The target was a CheY-like receiver domain-containing protein from Methanobacterium congolense.

Target sequence: MESYQINKDPGEDSIMESHLEFYRTFLKQYLSSLGIEAEFEENNEKLFLVLNNCPWIHECEKNHIFCLNCQAIAETILKWINLTGTVKNKSNIANGSSNCIFTFNF

Starting minibinder sequence: SKLLLLITILLKLMNGEILTADSVIKDAKKALKKGDITKKQYKKIKKEAKKYQKIIDEVYEEYGPNSLEYRPAQFGLFAVAYIVLNNN

The predicted pose of the binder on its target:
Amino acid sequence: MESYQINKDPGEDSIMESHLEFYRTFLKQYLSSLGIEAEFEENNEKLFLVLNNCPWIHECEKNHIFCLNCQAIAETILKWINLTGTVKNKSNIANGSSNCIFTFNF
Amino acid sequence: SKLLLLITILLKLMNGEILTADSVIKDAKKALKKGDITKKQYKKIKKEAKKYQKIIDEVYEEYGPNSLEYRPAQFGLFAVAYIVLNNN
């Protein structure tokens, strides 16, 4: 196969899927560079970002603004690559959850 | 737009630049002059960034500049700007 674009549709949904795939790859790589083990999960057409650890857990427990770093990074990069959407924090390791979980609203 | 200011700050962090309240306030002032943010937003960023700088300084003194804590503490300046610009 000579083409790097497979099943690309010229419509807005096809462009969004292409940008979303880039976003997931890029964000996962960037968070990994910060020592964060991240996974994306899809459920009922909703996208979740799941962080399996927090390199600065002590600081998150002392000051909530440290927990907002990941949300801010995720949402700013999302908007930087021209994807409309918001990112909301669902759960935090600092509050006793197994993972930090973020939801996306497109 | 306010998004341009946020991207500017984030790109500096991604490039390994050391952020301080003064550097974020300088970027916010440039954004104000361009009309990308309001005067109210600029004043809030200035106030909260100065307040947050005390936390960065405490992290630096307690753990040092090469610690696991120092780099994320600098990201808190980005979070400060994000909160102000997205909470109105």

Every complex described here was modelled, and every binding outcome was predicted rather than measured.

The first step made the substitution Ile7Phe in the binder's first helix, where isoleucine rested against target Trp80. The predicted effect was unfavorable for binding. The variant could not be placed reliably on the target, perhaps because a rigid ring fitted poorly beside the tryptophan. The starting design remained the running best.

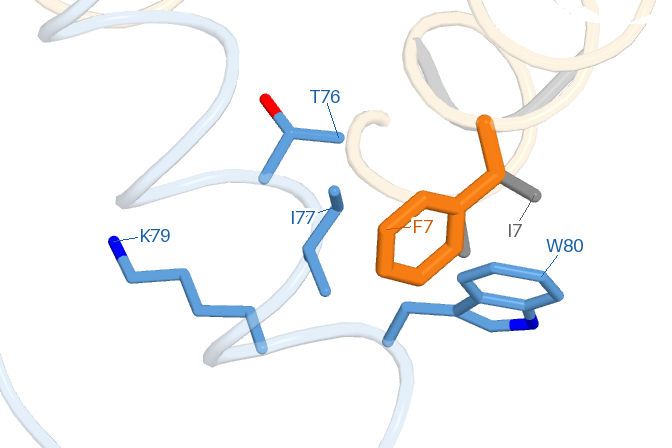
Ile7Phe laid onto the earlier design's pose near target Lys79 and Trp80, with the old side chain gray, the new one orange and target residues blue. In every panel, a dashed line is a polar contact in that particular model; some don't hold up in repeat predictions, and the text doesn't count them.

Tyr82Leu, in the fourth helix, replaced a tyrosine that touched target Ala72 and Glu75 and hydrogen-bonded to Gln71 and Glu75. The variant was predicted to lose affinity and was dropped. Its binding geometry was uncertain, but a leucine side chain cannot form those hydrogen bonds, which probably contributed.

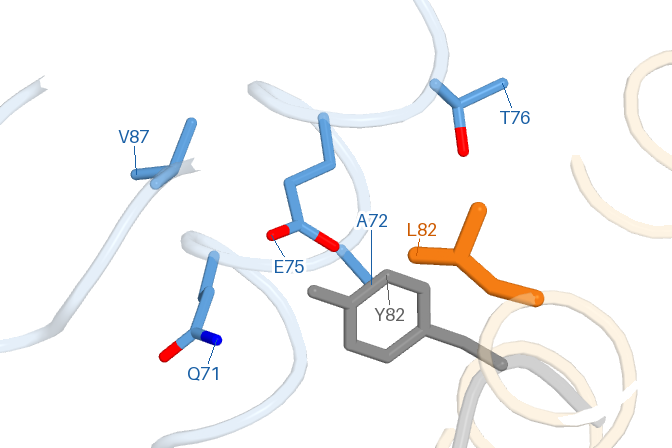
Tyr82Leu beside target Gln71, Ala72 and Glu75.

Pro72Gln+Ile83Tyr altered two sites in the same helix. Pro72 lay against target Trp56 and made a backbone hydrogen bond to Asn69, while Ile83 touched target Ile65 and Leu68. In the models, this variant seemed to bind more strongly than the running best, and both substitutions were carried forward. Gln72 kept the Trp56 contact and hydrogen-bonded to that residue through its backbone, and Tyr83 retained both aliphatic partners. Binder Met14 also reached target Ile77, and binder Phe75 reached Trp56. A closer overall fit may explain the gain, but neither substitution could be credited alone.

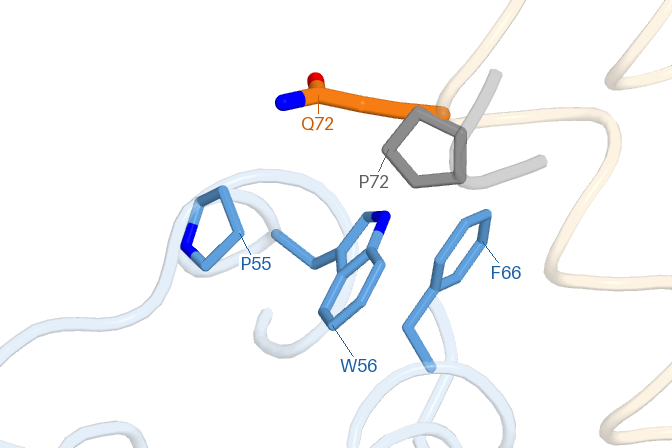
Pro72Gln beside target Pro55, Trp56 and Phe66.

Next came Ala79Leu, at an alanine lying against target Ile65 and Asn69. It worsened predicted binding and was set aside. No dependable complex emerged; the space between the helices was probably too tight for leucine.

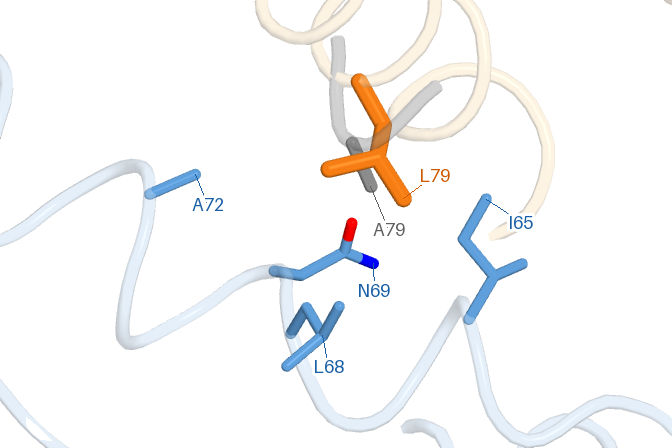
Ala79Leu among target Ile65, Leu68 and Asn69.

Phe78Leu exchanged a ring that covered target Ala72, Ile73 and Thr76. The computed effect was neutral, and Phe78 was retained. Leucine touched Ala72 and Ile73 but not Thr76. Binder Gln72 gained a hydrogen bond to the backbone of target Leu34, Ala79 traded target Ile65 for Leu68, and Phe75 lost target Trp56. These shifts may have offset one another.

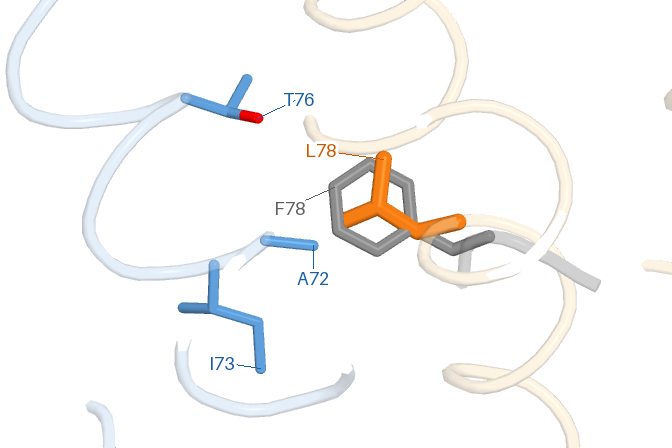
Phe78Leu facing target Ala72, Ile73 and Thr76.

Met14Ile+Phe75Trp changed a methionine touching target Phe26, Tyr30 and Ile77, and a phenylalanine touching target Leu34, Trp56 and Ile73. The variant was expected to lose much of its affinity and was discarded. Its contacts could not be assigned. Isoleucine may have lacked methionine's flexible reach, or tryptophan may have overfilled this hydrophobic patch.

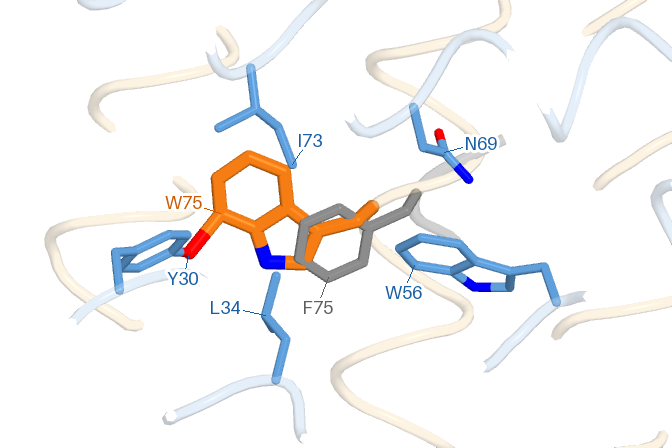
Phe75Trp among target Tyr30, Leu34, Trp56 and Ile73.

Ala79Pro returned to the alanine beside target Ile65 and Asn69. The modelled variant appeared to bind far less strongly than the running best, so alanine stayed. No trustworthy arrangement was found. Proline lacks the amide hydrogen needed within a helix and probably distorted this one.

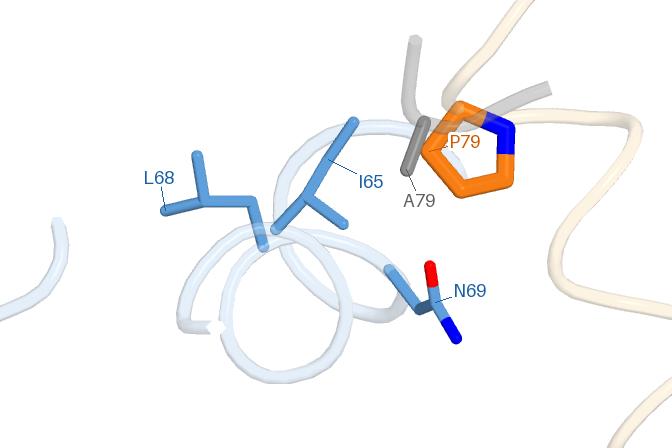
Ala79Pro beside target Ile65, Leu68 and Asn69.

The next step, Ile7Leu+Tyr83Arg, involved the isoleucine on target Trp80 and the tyrosine on target Ile65 and Leu68. It sharply worsened predicted binding and was not kept. The binder's placement was unresolved. A charged arginine would plausibly suit those aliphatic partners poorly, although the altered branching at position 7 could also have mattered.

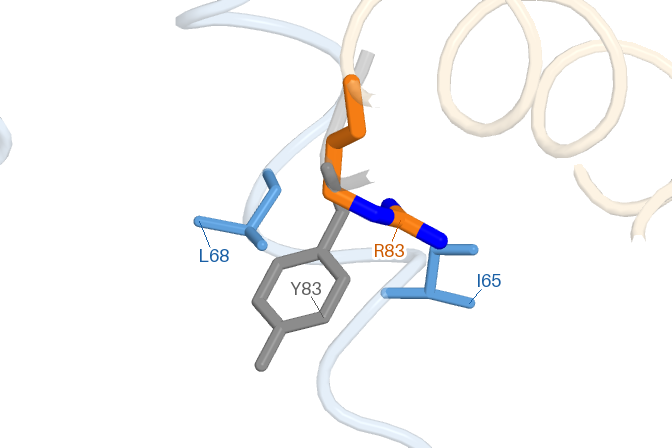
Tyr83Arg beside target Ile65 and Leu68.

Tyr82Asn+Tyr83Ile replaced adjacent tyrosines, the first hydrogen-bonded to target Gln71 and Glu75, the second resting on target Ile65 and Leu68. The predicted effect was strongly unfavorable, and both tyrosines stayed. There was no reliable complex to inspect. Asparagine was probably too short to reach the polar partners, but the return to isoleucine at position 83 may have shared in the loss.

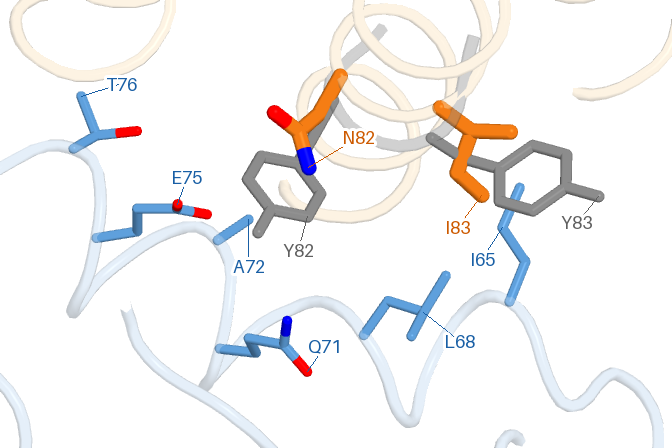
Tyr82Asn+Tyr83Ile near target Ile65, Leu68, Gln71 and Glu75.

Leu6Ser+Leu10Trp changed the first helix, where Leu6 only grazed target Thr76 and Leu10 sat against target Thr76 and Ile77. The variant was computed to lose affinity and was dropped. With its geometry uncertain, crowding by tryptophan and the loss of a helix-favoring leucine to serine were both possible causes.

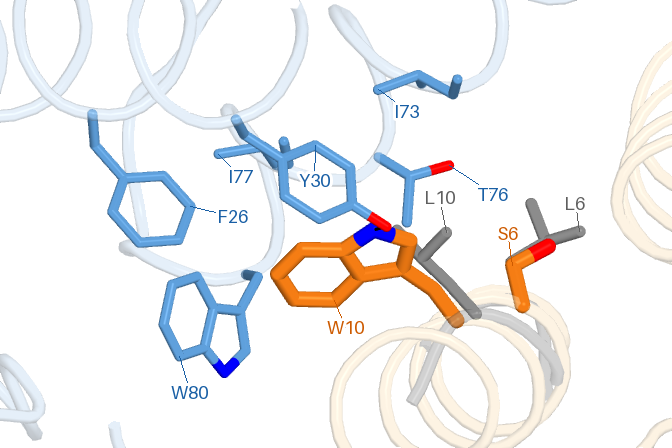
Leu6Ser+Leu10Trp near target Ile73, Thr76, Ile77 and Trp80.

Leu6Phe+Val80Ala altered two marginal contacts, with target Thr76 and Ile65 respectively. In the prediction, the variant seemed to bind far more weakly than the running best, which was retained. No convincing complex formed, and such light contacts did not explain so large a loss.

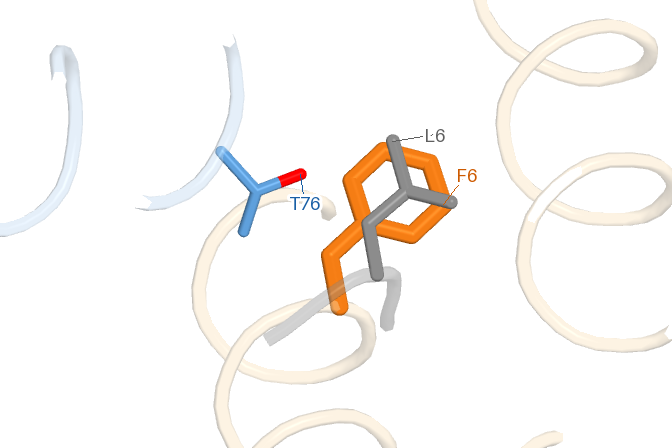
Leu6Phe beside target Thr76.

Then came Leu3Asp, at a leucine lying against target Lys79. It greatly improved predicted binding and gave the new running best. Aspartate kept the contact and added a salt bridge to the lysine. Binder Ile7 also reached Lys79 and Leu10 reached target Ile73, while Tyr82 lost its packing against target Glu75. Charge complementarity was the likely source of the gain.

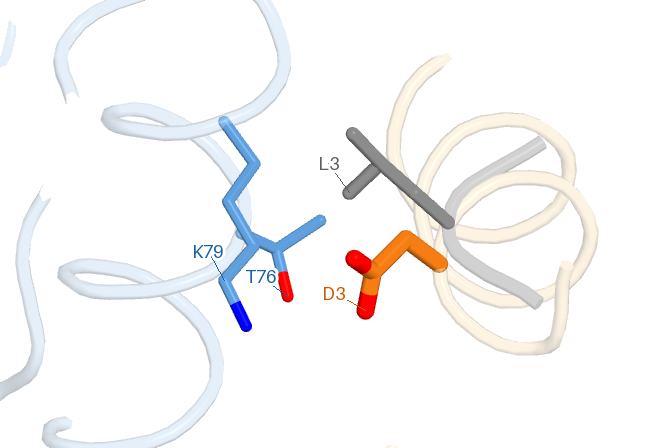
Leu3Asp near target Thr76 and Lys79.

Phe78Tyr added a hydroxyl to the ring over target Ala72, Ile73 and Thr76. The computed effect was strongly unfavorable, so phenylalanine remained. Tyrosine still touched Ala72 and Ile73 and formed hydrogen bonds to Thr76 and the Ala72 backbone, but binder Tyr82 lost its bond to target Gln71. The new bonds may not have repaid that loss and the cost of removing water from the hydroxyl.

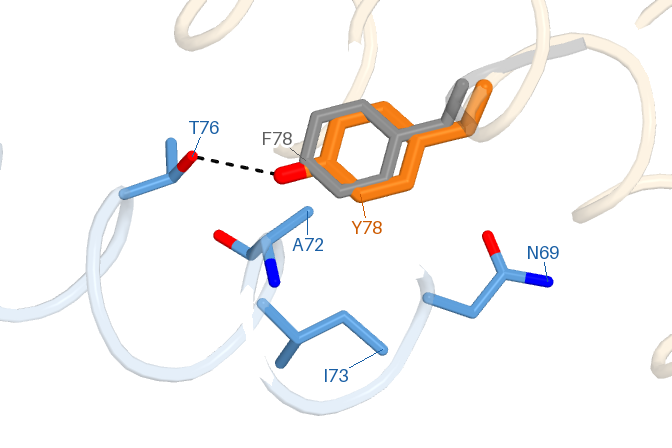
Phe78Tyr facing target Ala72, Ile73 and Thr76.

Leu10Arg replaced a leucine that now touched target Ile73, Thr76 and Ile77. The variant was predicted to lose a great deal of affinity and was rejected. It had no well-defined placement, plausibly because a long, charged side chain was forced against a largely nonpolar surface.

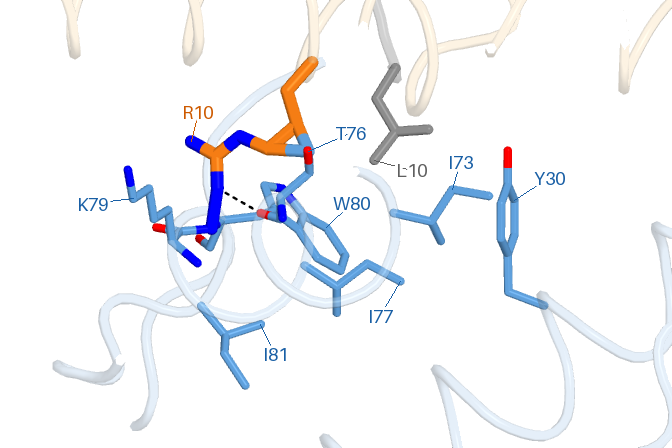
Leu10Arg among target Ile73, Thr76 and Ile77.

Tyr52Val, in the third helix, shortened a side chain resting on target Phe66. The modelled variant appeared to bind far more strongly and became the running best. Valine kept the Phe66 contact, while binder Glu48 reached target Ile65 and binder Ile55 reached target Glu59 and Lys62. In the first helix, Ile7 lost contact with target Thr76 and Leu10 with target Ile73. Removing the bulky ring may have let the third helix settle closer.

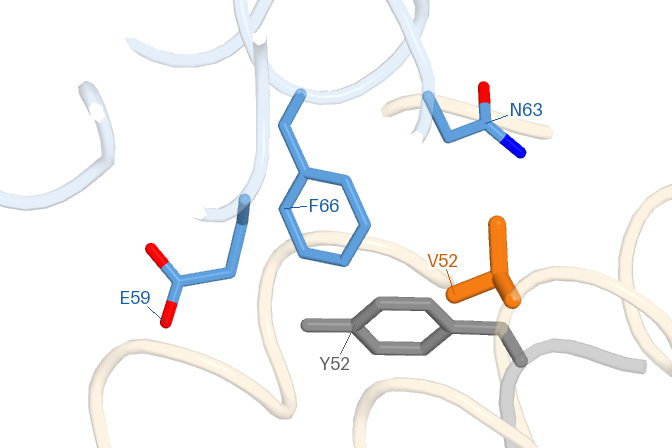
Tyr52Val near target Glu59, Asn63 and Phe66.

Glu48Tyr+Gln72Leu followed. Glu48 touched target Ile65, while Gln72 touched target Pro55, hydrogen-bonded to the Leu34 backbone and bonded to Trp56 through its own backbone. The pair left predicted binding about the same and was not adopted. Tyr48 kept the Ile65 contact. Leu72 lost the bond to Leu34 but retained that to Trp56 and nestled against Leu34, Pro55 and Trp56, so nonpolar contact may have compensated.

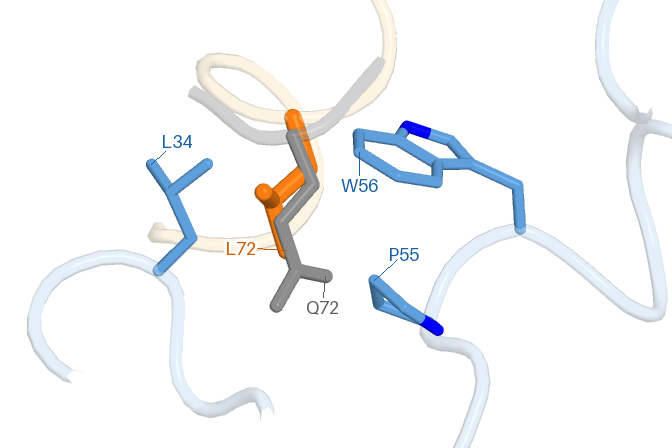
Gln72Leu beside target Leu34, Pro55 and Trp56.

The best design overall carried Leu3Asp+Tyr52Val+Pro72Gln+Ile83Tyr and ranked far above the start in predicted binding.

Its sequence: SKDLLLITILLKLMNGEILTADSVIKDAKKALKKGDITKKQYKKIKKEAKKVQKIIDEVYEEYGPNSLEYRQAQFGLFAVAYYVLNNN

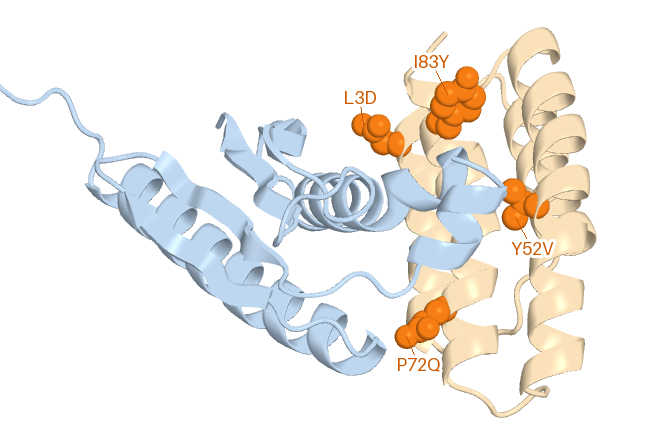
The whole final complex, with the target pale blue, the binder pale orange and side chains that differ from the start as orange spheres.

The predictions favored a hydrophobic face built from the binder's first and fourth helices, with polar groups where the target offered partners. That face comprised Ile7 and Leu11 on target Trp80, Leu10 on target Thr76 and Ile77, Met14 and Phe75 around target Tyr30, and phenylalanine or leucine at position 78 over target Ala72 and Ile73. Position 79 did best with a small alanine, and position 82 with a tyrosine reaching target Gln71 and Glu75. The clearest gains came from compact valine at position 52 against target Phe66 and aspartate at position 3 beside target Lys79, although the final model showed that contact without the salt bridge. Gln72 and Tyr83 were favored as a pair.

The predictions argued against extra bulk at binder positions 7 and 79, proline at 79, arginine at 10, a hydroxyl on the ring at 78 and removal of Tyr82. Tryptophan at 10 or 75, arginine at 83 and changes at 6, 14 and 80 also warranted caution, though each was tried only alongside another substitution.